The target is a bacterial Ig-like domain family protein, or possibly one domain of it, and the binder is a helical miniprotein of 91 residues.

Target sequence: MILDAQNEFSNGQAVTATAISTNVIDTGTDKNPVKNLGGPEPIYLVIQVDTDFAAAGAATLAASLESSAAAGLTSANVHFSTGNLALAALKAGNTVAVVALPSGDYLRYLGLRYTVGTGPMTGGAVSAFLTRDPQLYRAYWAAVGR

Starting binder sequence: SSKVQILRIIRIIALISDIIREARRPSHRELREFLRSRKGRNFIRRLLRIAIRLFKRYRSKMSPELRKILEERLKEIAREAGLDYEEVASQ

Folding the sequences together gives this model.
């Protein structure tokens, strides 16, 4: 479905070294459901771990929401970051972010940057997407504990 | 893992909810017309069927509390989509 592709940054994206999300959303088109980021209903970023992250040593992953005039996310504005997450927080089935998109100067291309610290990772995968209905993600978080 | 599959159920429910909410916006007439069409209704029914099948398959891996929350939301999203939960669940 075209709407799925327009709301998704990553779907089981393997991350072993610093990289941007597989999909970068072009908010400058009329057919993009996220073009009205400043609308009355907030939009939420959800980031989830699909596959356990692993490394030979201590490694971290940070995921940041970024926007840029370029699709490659060069010279990007950073709007949100998880900060550095240790391997213990990066297990399959963990949700590492459920956040409303903050106010800011959003440029045309919206994406994520996955920054690997101390790495490299020997395994790990993430999914990330936008939603206007975060309630079940919050309930899941509450039900499985943190 | 079972946690990842449970999150897939949640993702499908959120997707359906987002589509329904987007269709309620005054400027999204084309989306509303699609969702009222046979193709649009079948698309939503297929998504819901996948979510229900995953729920049935993985319900034993859920806590009683999570199971109740997910089942209630599946029934609610079916109603919001104009679908009969029991009919979809039997397919």
């Amino acid at each position: 479905m075209i709407l799925d592709a327009q709301n998704e940054f990553s779907n089981g994206q393997a991350v072993t070294a610093t990289a941007i999300s597989t999909n970068v959303i072009d908010t400058g088109t009329d057919k993009n459901p996220v073009k009205n980021l400043g609308g009355p209903e907030p939009i939420y970023l959800v980031i989830q771990v699909d596959t356990d992250f692993a490394a030979a040593g201590a490694a971290t992953l940070a995921a940041s929401l970024e926007s840029s005039a370029a699709a490659g996310l060069t010279s990007a504005n950073v709007h949100f970051s998880t900060g550095n997450l240790a391997l213990a927080a990066l297990k399959a089935g963990n949700t590492v972010a459920v956040v409303a998109l903050p106010s800011g100067d959003y440029l045309r291309y919206l994406g994520l940057r996955y920054t690997v610290g101390t790495g490299p990772m020997t395994g790990g995968a993430v999914s990330a997407f936008l939603t206007r209905d975060p309630q079940l993600y919050r309930a899941y978080w509450a039900a499985v504990g943190r | 893992s079972s946690k990842v599959q449970i999150l897939r159920i949640i993702r499908i429910i959120a997707l359906i909810s987002d589509i329904i909410r987007e269709a309620r916006r005054p400027s999204h007439r084309e989306l509303r017309e699609f969702l009222r069409s046979r193709k649009g209704r079948n698309f939503i029914r297929r998504l819901l069927r996948i979510a229900i099948r995953l729920f049935k398959r993985y319900r034993s891996k859920m806590s009683p509390e999570l199971r109740k929350i997910l089942e209630e939301r599946l029934k609610e999203i079916a109603r919001e989509a104009g679908l009969d939960y029991e009919e979809v669940a039997s397919q």

The target's site spans a helical stretch from Leu136 to Ala143, strand residues such as Gln48, Phe129 and Thr131, and loops carrying Gly93, Arg132 and Asp133. The binder meets it with its first and fourth helices. All structures and binding outcomes here are computed predictions, not measurements.

Each step mutates the template, meaning the best binder so far, and is compared with it.

## Position 10

Should we consider I10D a downgrade from the starting template? Yes, it is a predicted downgrade. Ile10, in the binder's first helix, rests against the target's Leu136, Tyr137 and Tyr140, whereas the variant has no reliable placement. A charged aspartate probably gives up too much hydration on entering this hydrophobic patch.

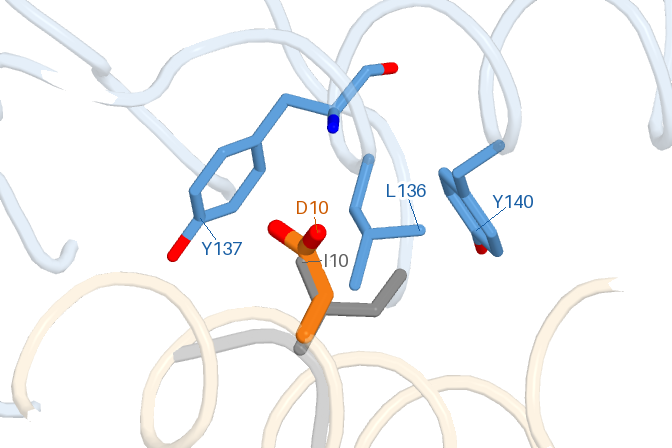
I10D overlaid on the template's pose near target Leu136, Tyr137 and Tyr140, with the old side chain gray, the new one orange and target residues blue. Only one of the repeated predictions is pictured each time, with dashes for its possible hydrogen bonds; a bond that most other predictions lack is treated as absent in the text.

## Position 7

Does L7F hurt or help binding? It is predicted to hurt. One turn earlier in the helix, the binder's Leu7 nestles among the target's Gln48, Gly93, Tyr137 and Tyr140. With phenylalanine, the docking becomes uncertain. Both side chains are hydrophobic, so the rigid ring's size or shape is the likely problem.

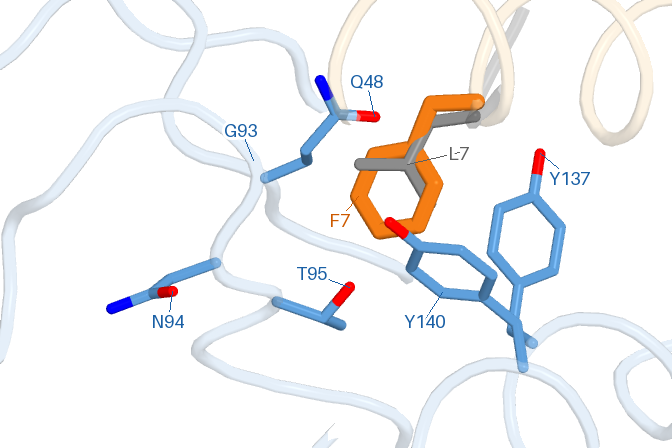
L7F with target Gln48, Gly93, Tyr137 and Tyr140.

## Position 31

Can you tell me whether L31F improves affinity? No, predicted affinity is about steady. Leu31, in the binder's second helix, only grazes the target's Leu3, and phenylalanine makes fuller contact with it. This peripheral packing apparently adds little, and the template keeps leucine.

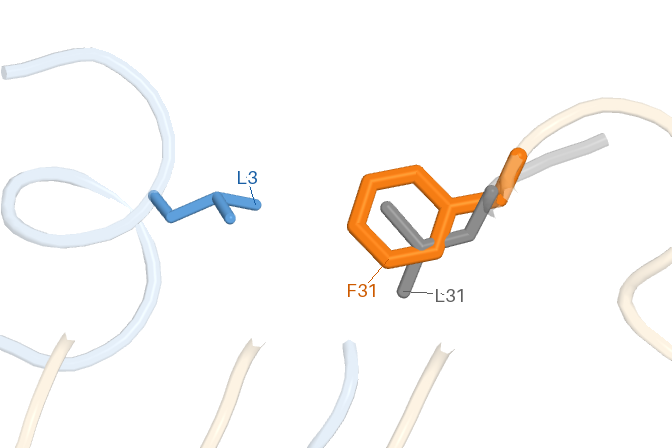
L31F with target Leu3.

## Position 69

Is I69Y likely to hurt the interaction? Yes, it is expected to. Ile69, in the binder's fourth helix, lies against the target's Ala139, while the tyrosine variant finds no dependable binding position. A large ring may not fit where the helices approach each other.

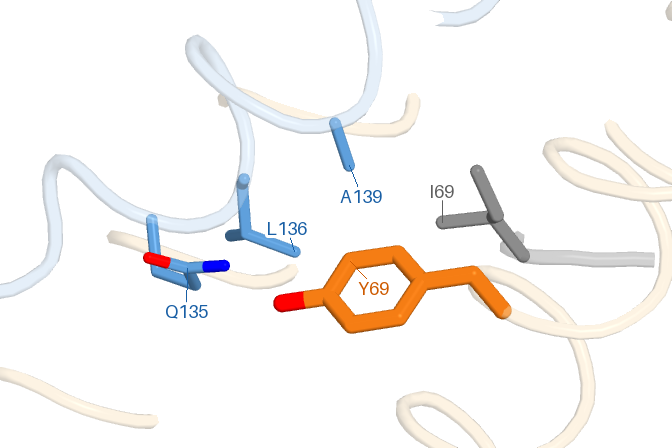
I69Y with target Gln135, Leu136 and Ala139.

## Positions 11 and 43

Is the pair R11M and F43M a downgrade? Yes, predicted binding falls. The binder's Arg11 forms a salt bridge with the target's Glu8, hydrogen-bonds to Asn11 and leans on Phe129. The binder's Phe43, in the third helix, has no lasting target contact.

The variant cannot be placed with confidence. Methionine cannot reproduce arginine's polar bonds, but replacing Phe43 could also disturb the binder's fold, so we cannot divide the blame.

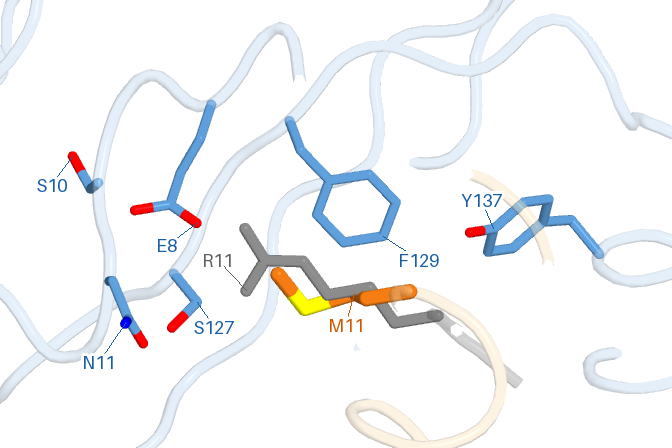
R11M with target Glu8, Asn11 and Phe129.

## Positions 3 and 15

Do K3M and L15I together hurt or help? They hurt predicted binding. In the binder's first helix, Lys3 touches the target's Gly93, while Leu15 makes no consistent contact. The variant's position on the target is unresolved. Losing a charge or adding a beta-branched residue to the helix might matter, but the contacts do not settle it.

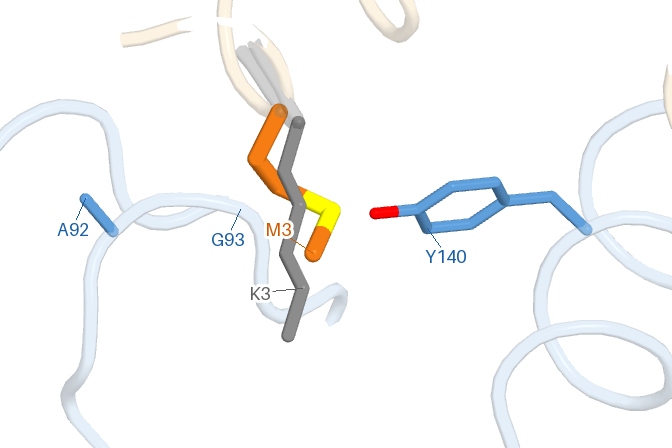
K3M overlaid on the template's pose near target Ala92, Gly93 and Tyr140.

## Positions 21 and 27

Does combining R21M with S27E improve affinity? Yes, predicted affinity improves, and both mutations enter the template. Late in the binder's first helix, Arg21 hydrogen-bonds to the backbone of the target's Arg132. Methionine instead packs against Arg132 and Asp133, perhaps benefiting from no longer placing one positive charge beside another.

Binder position 27, in a loop, has no stable target contact as either serine or glutamate. Even so, neither mutation is tested alone, so the gain belongs to the pair.

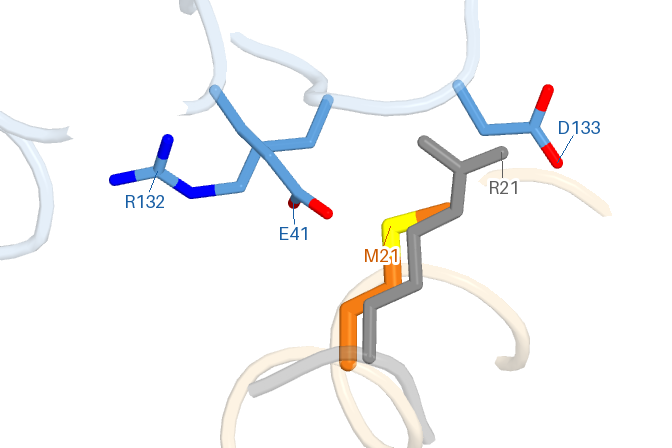
R21M with target Glu41, Arg132 and Asp133.

## Position 18

Would you expect D18Q to hurt the interaction? Yes, it is predicted to hurt badly. Asp18, in the binder's first helix, sits against the target's Thr131 and hydrogen-bonds both to it and to the backbone of Arg132. Glutamine leaves no convincing bound arrangement. It is longer and uncharged, and either difference could disrupt these bonds.

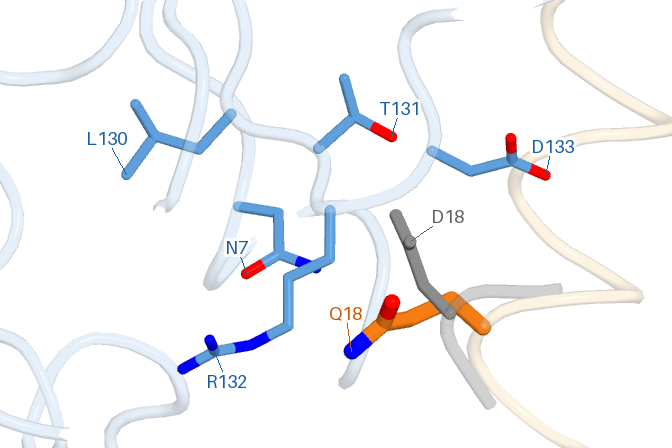
D18Q with target Thr131, Arg132 and Asp133.

## Position 4

Should V4Q count as a downgrade? Yes, a large one in the prediction. Near the start of the binder's first helix, Val4 rests on the target's Ala92. With glutamine, no clear docking emerges. A compact nonpolar group plausibly suits this contact better than a longer, polar amide.

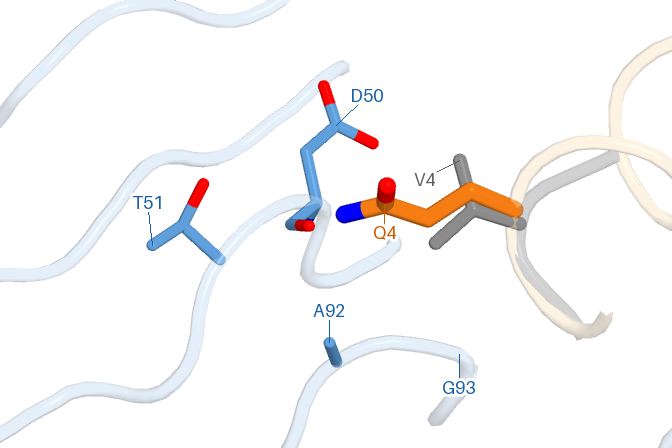
V4Q overlaid on the template's pose near target Asp50, Ala92 and Gly93.

## Position 21

Does M21E help or hurt? It sharply hurts predicted binding. The binder's Met21 lies along the target's Arg132 and Asp133, but the glutamate variant has no trustworthy placement. You might expect attraction to Arg132, yet the target's Asp133 and Glu41 are also nearby. Their repulsion, along with lost packing, could outweigh it.

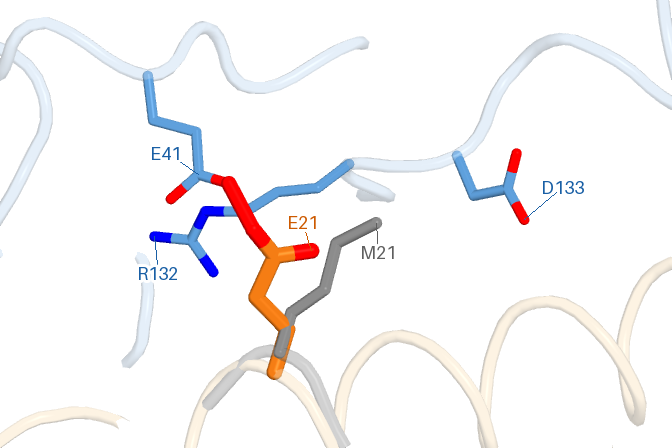
M21E with target Glu41, Arg132 and Asp133.

## Position 18 again

Does D18E improve affinity? No, predicted affinity drops steeply. Glutamate keeps the charge of the binder's Asp18, yet the complex becomes too uncertain to show the bonds to the target's Thr131 and Arg132. Glutamine and glutamate are both one carbon longer than aspartate, which suggests that reach is critical and charge alone is insufficient.

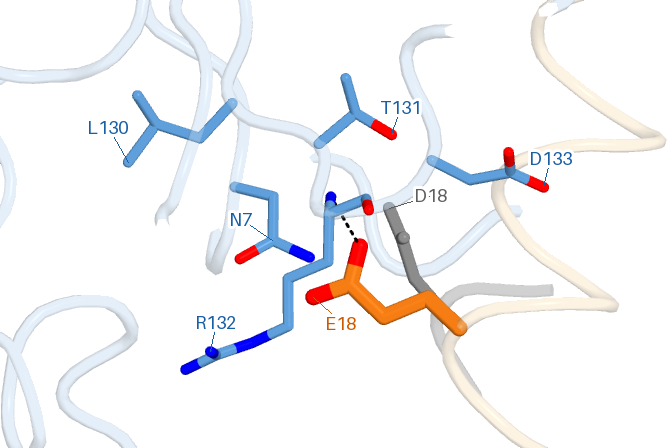
D18E with target Thr131, Arg132 and Asp133.

## Positions 27 and 73

Are E27D and R73L together likely to hurt? Yes, the expected loss is large, and no reliable complex emerges. The binder's Glu27 has no persistent target contact, but its Arg73, in the fourth helix, forms a salt bridge with the target's Asp133 and packs against Leu136. Leucine cannot form that bridge, making it the likelier cause, although this step does not separate the two.

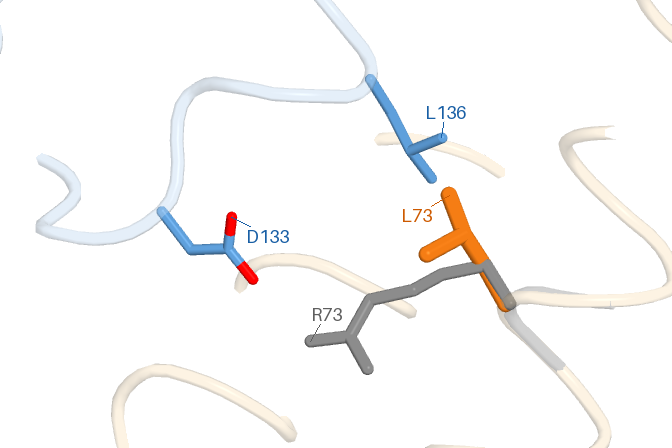
R73L overlaid on the template's pose near target Asp133 and Leu136.

## Positions 4 and 7

Is V4E with L7A a downgrade? Yes, predicted binding is far weaker, with no well-defined docking. Glutamate replaces the binder's valine against the target's Ala92, bringing a negative charge near the target's Asp50. Alanine removes most of the leucine that reaches the target's Gln48, Gly93, Tyr137 and Tyr140. Repulsion, an unfilled pocket or both could be responsible.

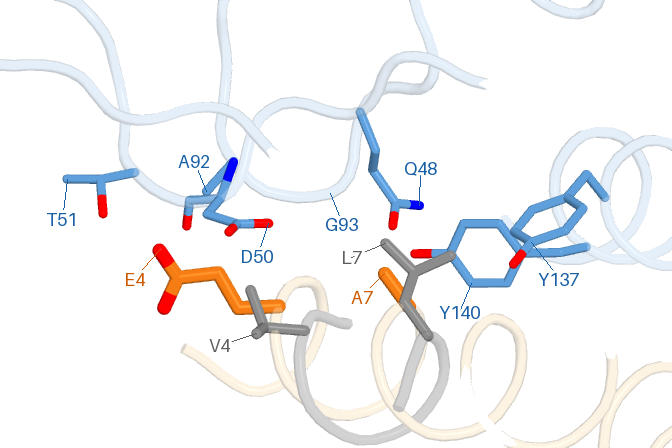
V4E and L7A with target Gln48, Asp50, Ala92, Gly93, Tyr137 and Tyr140.

## Positions 7 and 22

Does L7F paired with E22Y hurt or help? The pair greatly hurts predicted binding. In the template's first helix, Leu7 fills the pocket by the target's Tyr137 and Tyr140, and Glu22 touches the target's Ile2. The variant gives no credible bound structure. L7F alone is unfavorable in the starting design, so it may again be responsible, while the effect of E22Y remains unknown.

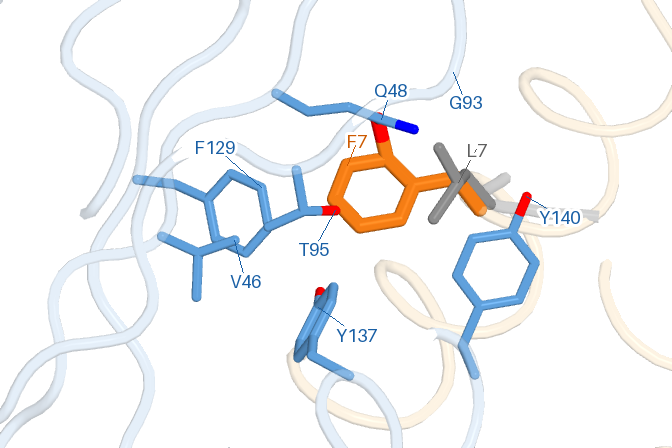
L7F with target Gln48, Gly93, Thr95, Tyr137 and Tyr140.

## Position 70

Can L70I improve affinity? Yes, predicted affinity rises greatly, and this becomes the template. Leu70, in the binder's fourth helix, packs against the target's Leu136, whereas isoleucine makes no steady contact in this variant.

Elsewhere, the binder's Leu7, Leu66 and Ile69 pick up contacts with the target's Thr95, Ala143 and Ala139, respectively. The binder's Arg11 loses a backbone hydrogen bond with the target's Tyr137, and its Glu22 and Leu31 part from the target's Ile2 and Met1. Moving the side chain's branch may let the helices settle differently, though the local contact does not explain the gain.

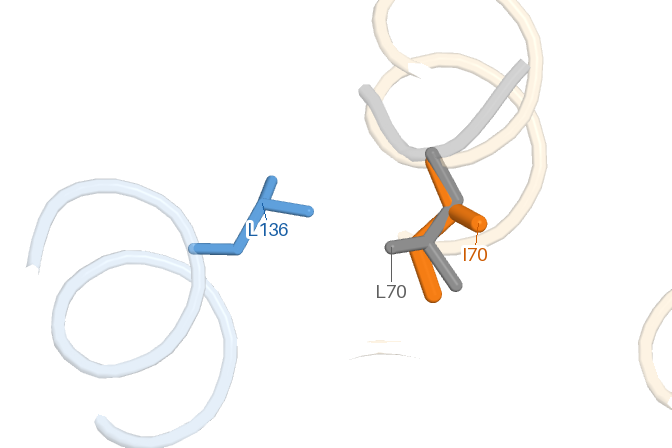
L70I with target Leu136.

## Position 69 again

Is I69A likely to hurt the interaction? No, it is predicted to help greatly, and it joins the template. The binder's Ile69 presses on the target's Ala139, while alanine only brushes Ala139 and Leu136. Taken with the tyrosine result, this suggests that space is tight. Alanine also favors helices, which may steady this part of the binder.

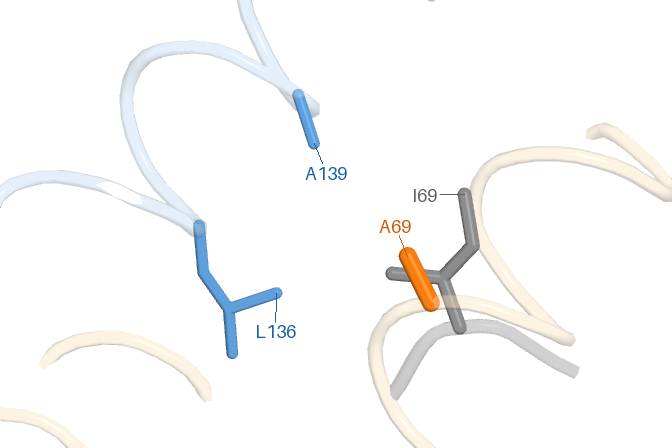
I69A with target Leu136 and Ala139.

## Position 7 again

Should we regard L7N as a downgrade? Yes, a large predicted one, so leucine stays. The binder's Asn7 still touches the target's Gln48 and gains a hydrogen bond to the Gly93 backbone, but it loses leucine's packing with Thr95, Tyr137 and Tyr140. The binder's Ile6 also parts from the target's Tyr140, and its Leu66 from Ala139 and Ala143. One hydrogen bond apparently cannot replace a well-fitted hydrophobic side chain.

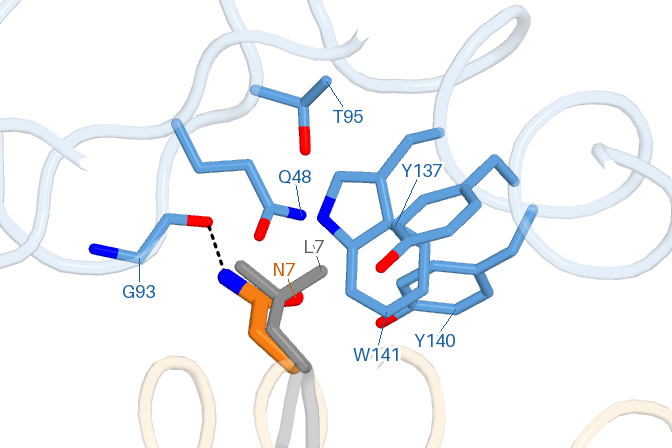
L7N with target Gln48, Gly93, Thr95, Tyr137 and Tyr140.

## What this target wants

The best design carries R21M, S27E, L70I and I69A. It is predicted to bind far better than the starting design, with a confidently modelled interface.

Final binder sequence: SSKVQILRIIRIIALISDIIMEARRPEHRELREFLRSRKGRNFIRRLLRIAIRLFKRYRSKMSPELRKAIEERLKEIAREAGLDYEEVASQ

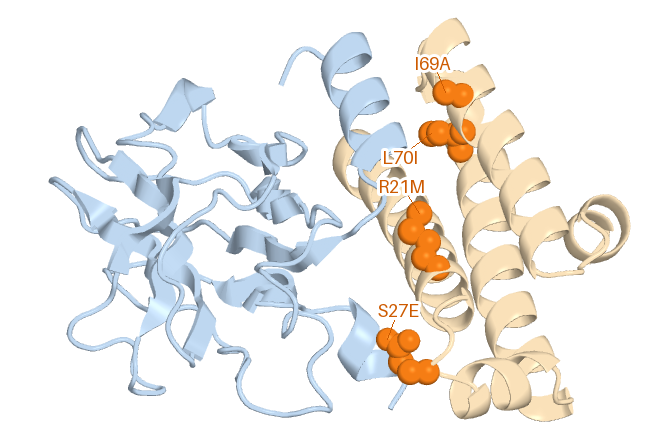
The final complex, with the target pale blue, the binder pale orange and the side chains that differ from the start as orange spheres.

The predictions favor a hydrophobic face on the binder's first helix. Its Ile6, Leu7, Ile10 and Ile13 cover the target's Leu136, Tyr137 and Tyr140, and its Val4 meets the target's Asp50 and Ala92. They disfavor the polar replacements tried at binder positions 4, 7 and 10, as well as phenylalanine at 7.

Around the target's Thr131, Arg132 and Asp133, they favor precise polar partners: the binder's short Asp18, its hydrogen-bonding Ser17 and its salt-bridging Arg73. Binder position 21 does better with methionine than glutamate. Arg11 is also worth keeping, though in the final binder it retains only its packing on the target's Phe129, and both it and Arg73 are tested only in pairs.

On the binder's fourth helix, the predictions favor keeping Leu66 against the target's Ala139, Tyr140 and Ala143, with a small alanine at 69 and isoleucine at 70, which does touch the target's Leu136 in the final complex. Avoid bulk at 69 and extra length at 18: against this target, fit appears to matter more than added contact.